# Fitting a helical minibinder to a DUF493 protein

The starting design is a 93-residue helical minibinder set against a DUF493 domain-containing protein from Campylobacterales. All structures and outcomes here are computed predictions, with no experiment behind them.

Target: MVDLNKEKLKLDYPCSWVYKIVILQDDNAKKIVKDVLGGRTHTLKASKTSKKGKFASFNIDLIVHNDEDRTYLYEILGKHSQIKMVL

Starting binder: SKKLNRRLAKLFLKMFREEIKHVDEDFDAEELVIKVIRKFFRKFPNSINQGSTELFDFLLDLLDEVSSKKFDSSKDLFKFIDEKFKEFMKENQ

A model of the two together, with the target as the first chain:
Amino acid sequence: MVDLNKEKLKLDYPCSWVYKIVILQDDNAKKIVKDVLGGRTHTLKASKTSKKGKFASFNIDLIVHNDEDRTYLYEILGKHSQIKMVL
Amino acid sequence: SKKLNRRLAKLFLKMFREEIKHVDEDFDAEELVIKVIRKFFRKFPNSINQGSTELFDFLLDLLDEVSSKKFDSSKDLFKFIDEKFKEFMKENQ
């Protein structure tokens, strides 16, 4: 299976990268992302609230420095218990 | 684009399993979701950039709808999911 976030890519680093996460809408996205990323500079933007309002997706845009950095960020986002999904 | 769609299917299948616990016995949610998603992949537009966001949003809505409804049987759940996929495909042609 190919996972773009875990694959070594031919990118010109440093570059912008966007992660998409899914959380429960009632959870605090800003707090969750700060718990994972700490002081790392990023932009957090709401993307979609699901039809009945249970889930919400957010885009996290930040500068990644190399394949290892990009892959590590994906892994730590995916380990957070309140993040249901990371793309 | 086929690899992205397969990845989305796997991620959403995990979430579907969490939301449809306690549906009737003799039910295989994984097989049901896989069958519907495979039908979808064969007919979804080839453009990855235009299709992937729409597919993600549709699947998130479907997951929410399934979690909010009570289904008497796996047949009713399958029918609901199949109708939603058909509806989505008509709107995104």

The binder's helix 1 lies across the target's M85 and L87. Helix 3 brings F56, L60 and L63 to a strand surface that includes the target's V22 and F55, while its acidic D61, D64 and E65 face the target's lysine-rich stretch from K48 to K54. Each mutant changes the binder and is compared with the running best.

## Helix 3 and the end of helix 2

Given D61→G, the design is expected to bind far more weakly. D61 forms a salt bridge with the target's K48 and a hydrogen bond to the backbone of its K51. The mutant has no reliable pose, perhaps because glycine removes the charge and loosens the helix.

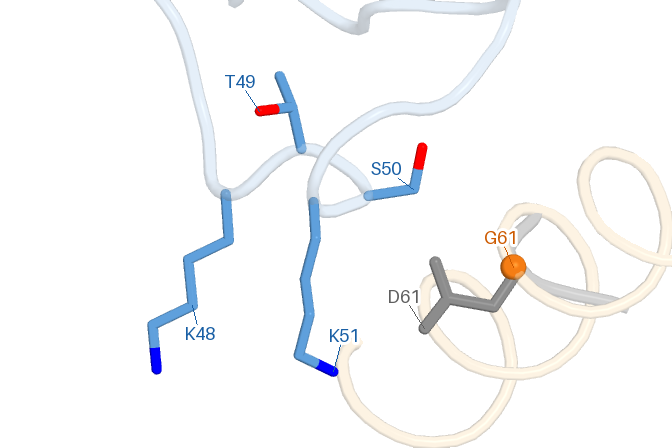
D61→G near target K48 and K51, with the old side chain gray, the new one orange and target residues blue. In every panel, a dashed line is a polar contact in that particular model; the text counts only contacts that most of the models share.

P45→L seems to enhance affinity. Neither residue touches the target consistently, but the pose shifts. The binder's K3 and R7 lose contacts, while on helix 2, E30 pairs with the target's K54, and I34 and I37 meet its K84 and M85. Removing proline may let that helix settle differently. This mutant becomes the running best.

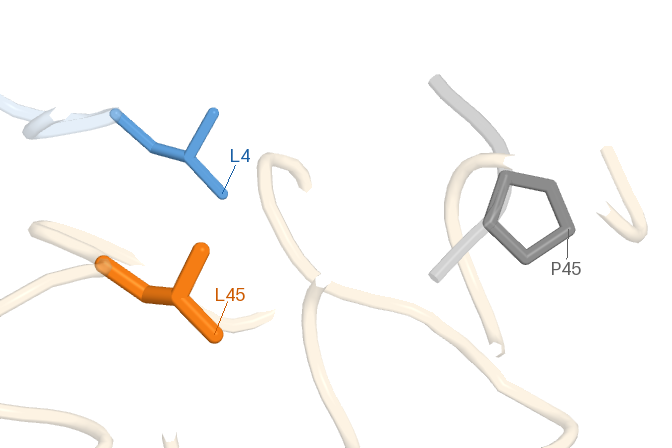
P45→L near target L4, with the old binder laid onto the new pose.

With L60→N, modeled binding is about unchanged. Leucine rests against the target's V22, K48, S50 and F55, whereas polar asparagine keeps only V22 and S50. New contacts from the binder's R7, R38 and L45 may compensate. L60 stays.

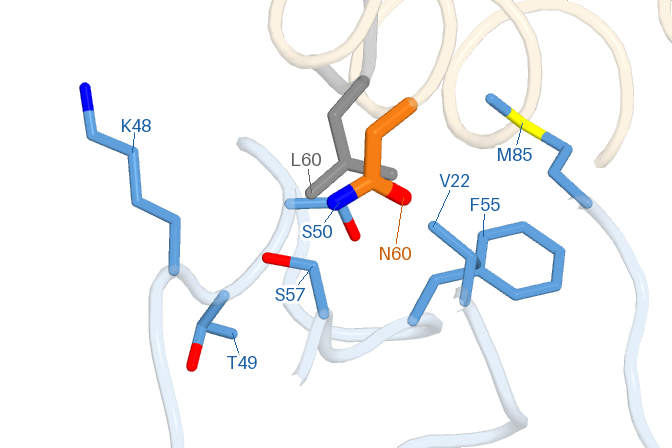
L60→N among target V22, K48, S50 and F55.

F44→M is predicted to bind about as readily as the running best. Phenylalanine only grazes the target's L4 and N5, and flexible methionine settles against L4. This peripheral site seems to accept either hydrophobic residue, and F44 is retained.

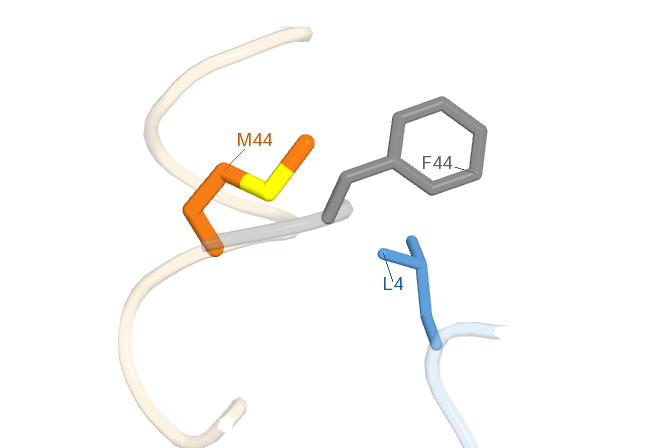
F44→M beside target L4, with the old binder laid onto the new pose.

## The helix 2 face and the target's loop

Given E30→H and F41→K together, binding is expected to fall far short of the running best. Histidine still touches the target's F55 but loses glutamate's salt bridge to K54. Lysine replaces an aromatic ring against the target's L87 and also reaches Y74. Either the lost ion pair or a charge on a hydrophobic surface could be responsible.

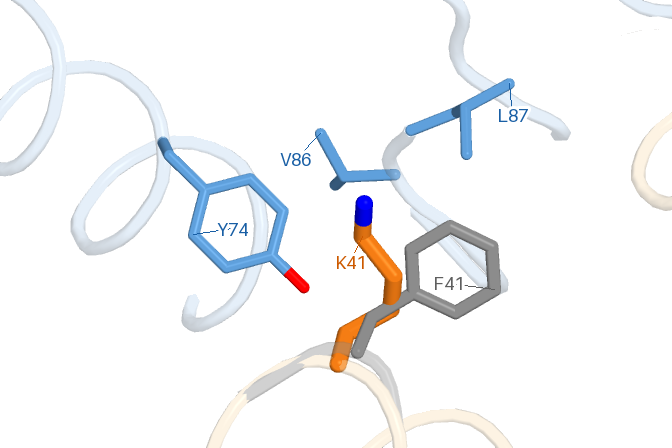
F41→K near target Y74 and L87, with the old binder laid onto the new pose.

D64→N seems to leave affinity intact. Aspartate hydrogen-bonds to the target's S50 and to its backbone from K52 to K54. Asparagine loses S50 but bonds to the backbone of K52, K54 and F55, suggesting that the charge is dispensable. D64 remains.

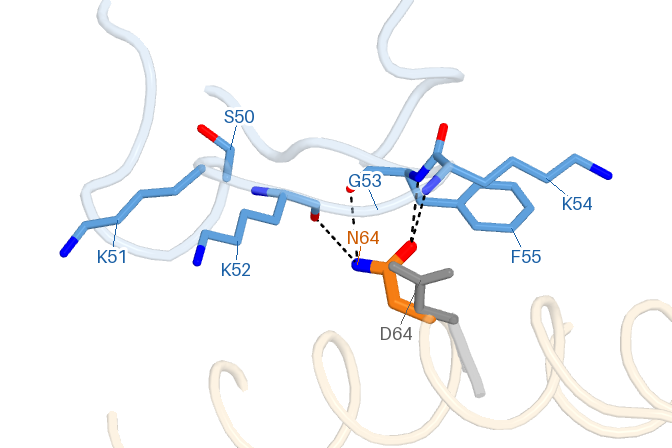
D64→N against the target's S50 to F55 segment.

I37→P appears to leave binding largely unaffected. Both side chains lie against the target's M85. Proline usually strains a helix, so preserved packing only partly explains this tolerance. The running best keeps I37.

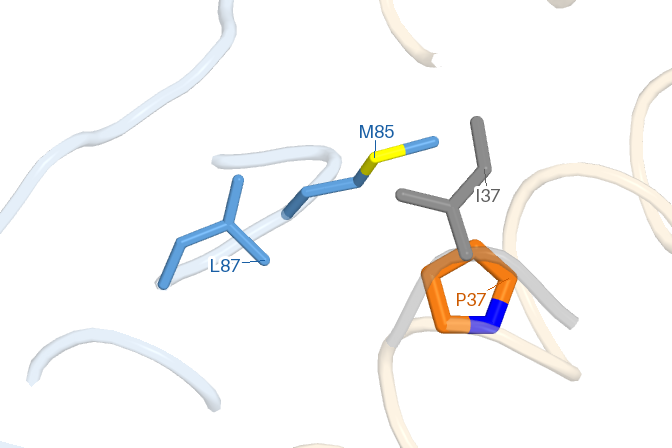
I37→P near target M85 and L87.

## Helix 1 and the length of helix 3

A mutant combining L11→F and D61→S is predicted to bind less readily. Phenylalanine rests on the target's V2, which leucine only brushes, while serine loses aspartate's hold on the target's K48 and K51. The glycine result makes position 61 a plausible cause, though the two mutations are not separated.

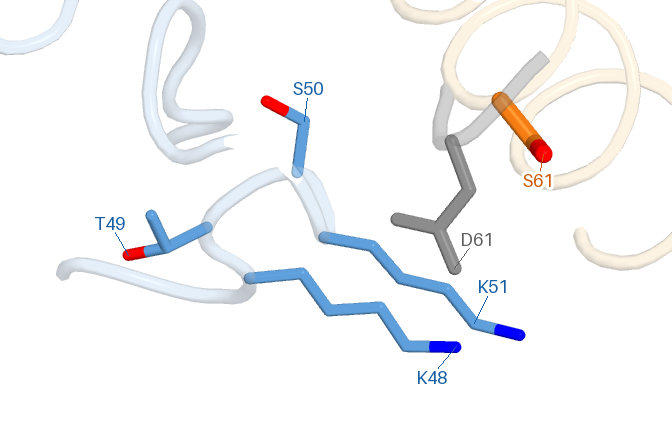
D61→S near target K48 and K51.

Given L63→K, expected binding drops far below the running best. Leucine lies against the target's F55. Lysine keeps that contact and reaches the target's K84, so the likely cost is a positive charge in a nonpolar spot beside another lysine.

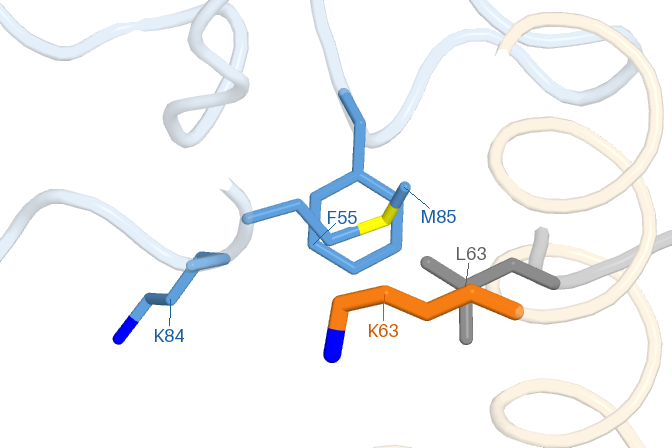
L63→K beside target F55, K84 and M85.

S67→V seems to diminish affinity. Serine touches the target's K54, and valine adds its F55. The contacts do not explain the decline, although valine's branched side chain is often an awkward fit in a helix.

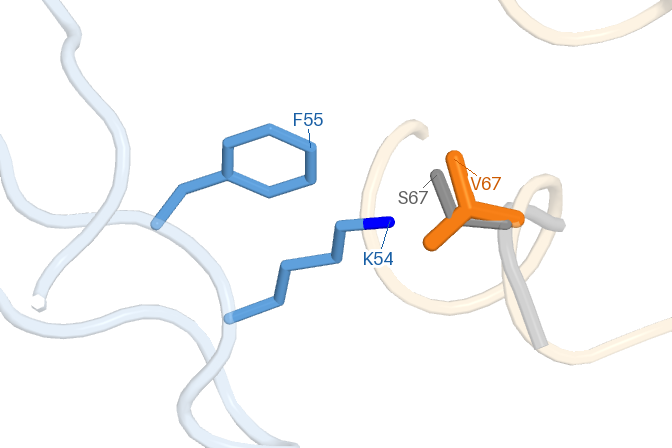
S67→V beside target K54 and F55.

With F56→V, modeled binding holds about steady. Phenylalanine spans the target's K20, V22, S57 and L87, and valine keeps only K20 and L87. A smaller hydrophobic residue apparently suffices, but offers no reason to replace F56.

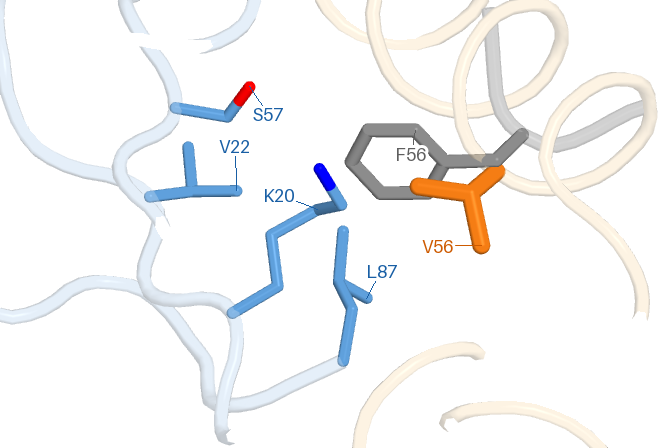
F56→V among target K20, V22, S57 and L87.

## Around the target's Y74 and loop backbone

Together, K14→L and R42→F are predicted to bind about as well as the running best. Position 14 has no lasting target contact with either residue. At 42, phenylalanine keeps arginine's contact with the target's Y74 and adds M1, suggesting that either can cover the tyrosine. Neither mutation is kept.

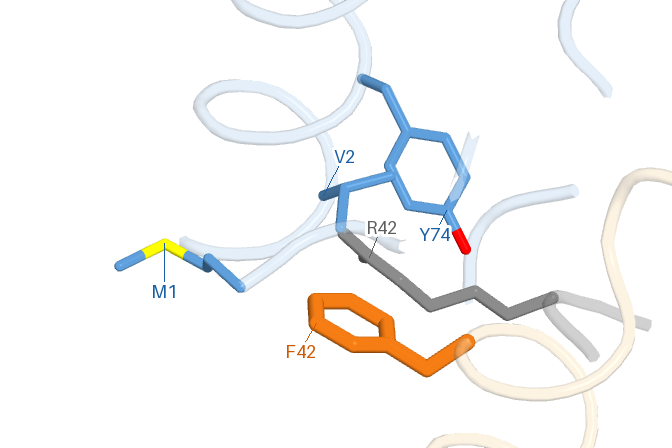
R42→F near target M1, V2 and Y74.

Given F41→P and D64→N, the design is expected to fall short of the running best. Proline loses phenylalanine's contact with the target's L87. Asparagine gives up the bond to the target's S50 but holds the backbone of K54 and F55. Since D64→N alone is about neutral, suspicion falls on F41→P, through lost packing or a distorted helix.

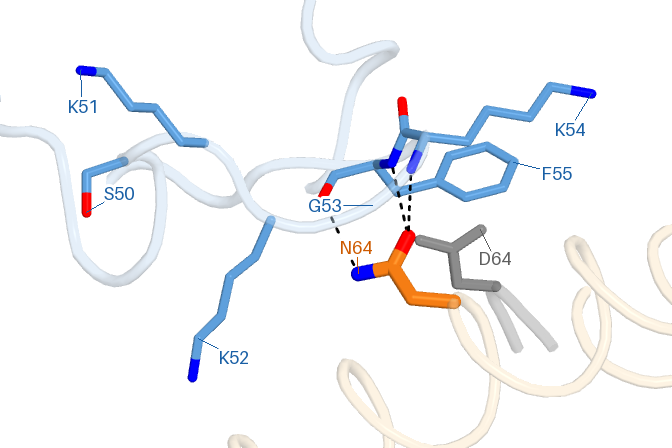
D64→N against target S50 to F55, in the mutant that also carries F41→P.

D64→H with S67→D seems to diminish affinity sharply. Histidine trades aspartate's hydrogen-bond network for a bond to the backbone of the target's F55. The new aspartate at 67 forms a salt bridge with the target's K54, which serine merely touches. A ring may suit this loop poorly, but position 67 also proves sensitive with valine, so either mutation could contribute.

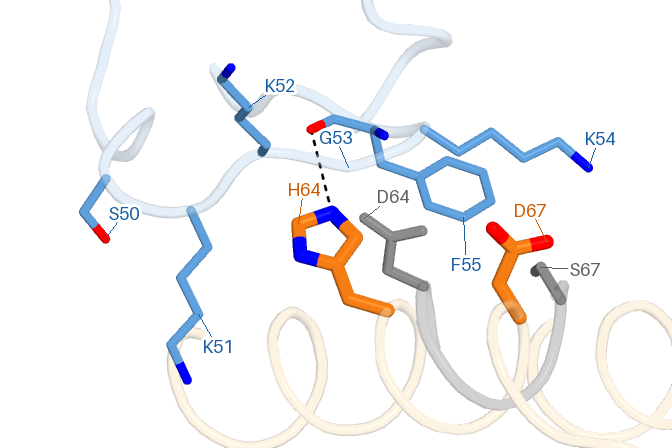
D64→H and S67→D along target S50 to F55.

D64→Q appears to leave binding about where it was. Of aspartate's contacts, glutamine retains just the hydrogen bond to the backbone of the target's K54. The full network therefore seems optional, perhaps offset here by new contacts from the binder's R7, R38 and F41. D64 again stays.

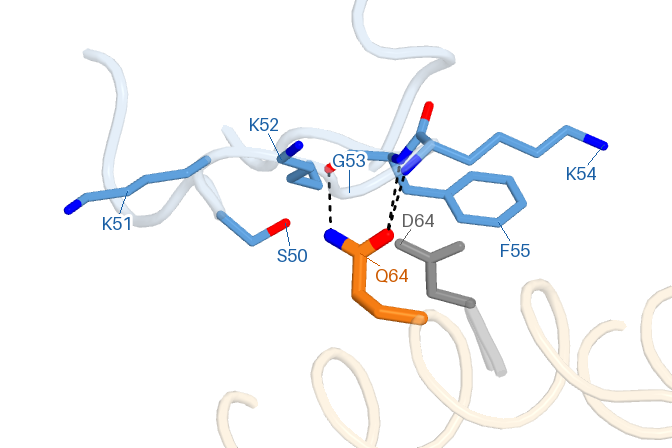
D64→Q beside target S50 to F55.

## The patch around the target's F55

A mutant pairing L60→M with L63→F is predicted to bind more readily than the running best. Methionine keeps leucine's contacts with the target's V22, K48, S50 and F55, and extends to S57 and M85. Phenylalanine keeps the target's F55 and reaches its K84, as lysine did, but without a charge.

The pose shifts, and the binder's L45 and N46 gain backbone hydrogen bonds with the target's R70 and L9. Fuller nonpolar coverage plausibly explains the gain, though neither mutation can be credited alone. Both are carried forward.

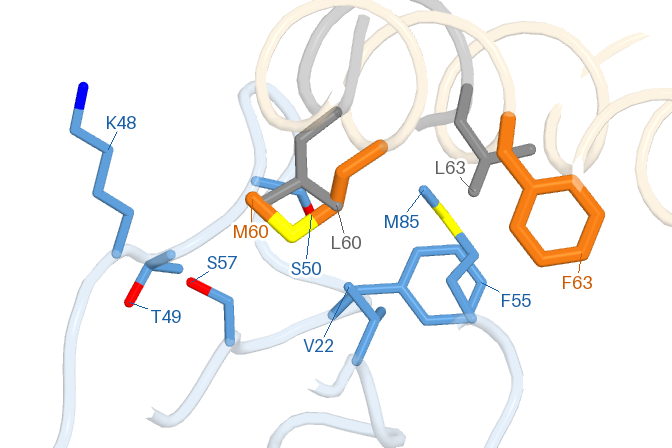
L60→M and L63→F near target V22, F55, S57 and M85.

## What this target wants

The overall best design carries P45→L, L60→M and L63→F. It has a confidently modeled interface, formed mainly by helices 2 and 3, and is predicted to bind far better than the start.

Final binder: SKKLNRRLAKLFLKMFREEIKHVDEDFDAEELVIKVIRKFFRKFLNSINQGSTELFDFLMDLFDEVSSKKFDSSKDLFKFIDEKFKEFMKENQ

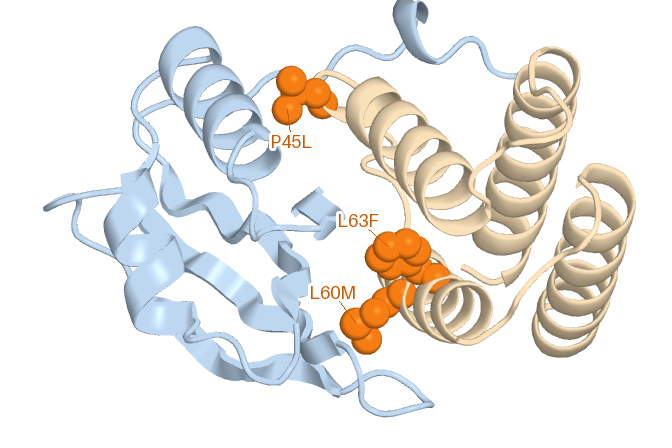
The whole final complex, with the target pale blue, the binder pale orange and side chains that differ from the start as orange spheres.

The predictions favor hydrophobic coverage of the target's V22, F55, M85 and L87. On the binder, that means methionine at 60 together with phenylalanine at 63, supported by phenylalanine at 41 and a nonpolar residue at 56. Leucine is preferred to proline at 45, where it ends up against the target's T71 and Y74.

Along the target's lysine-rich loop, the predictions favor keeping the binder's aspartate at 61 and serine at 67, and possibly glutamate at 30. Position 64 accepts aspartate, asparagine or glutamine, all able to hydrogen-bond to the loop's backbone. Positions 37 and 44 tolerate the nonpolar replacements tried.

The clearest things to avoid are glycine at 61, lysine at 63 and valine at 67. Proline or lysine at 41, serine at 61, and histidine at 64 paired with aspartate at 67 are also suspect, though these appear only in double mutants.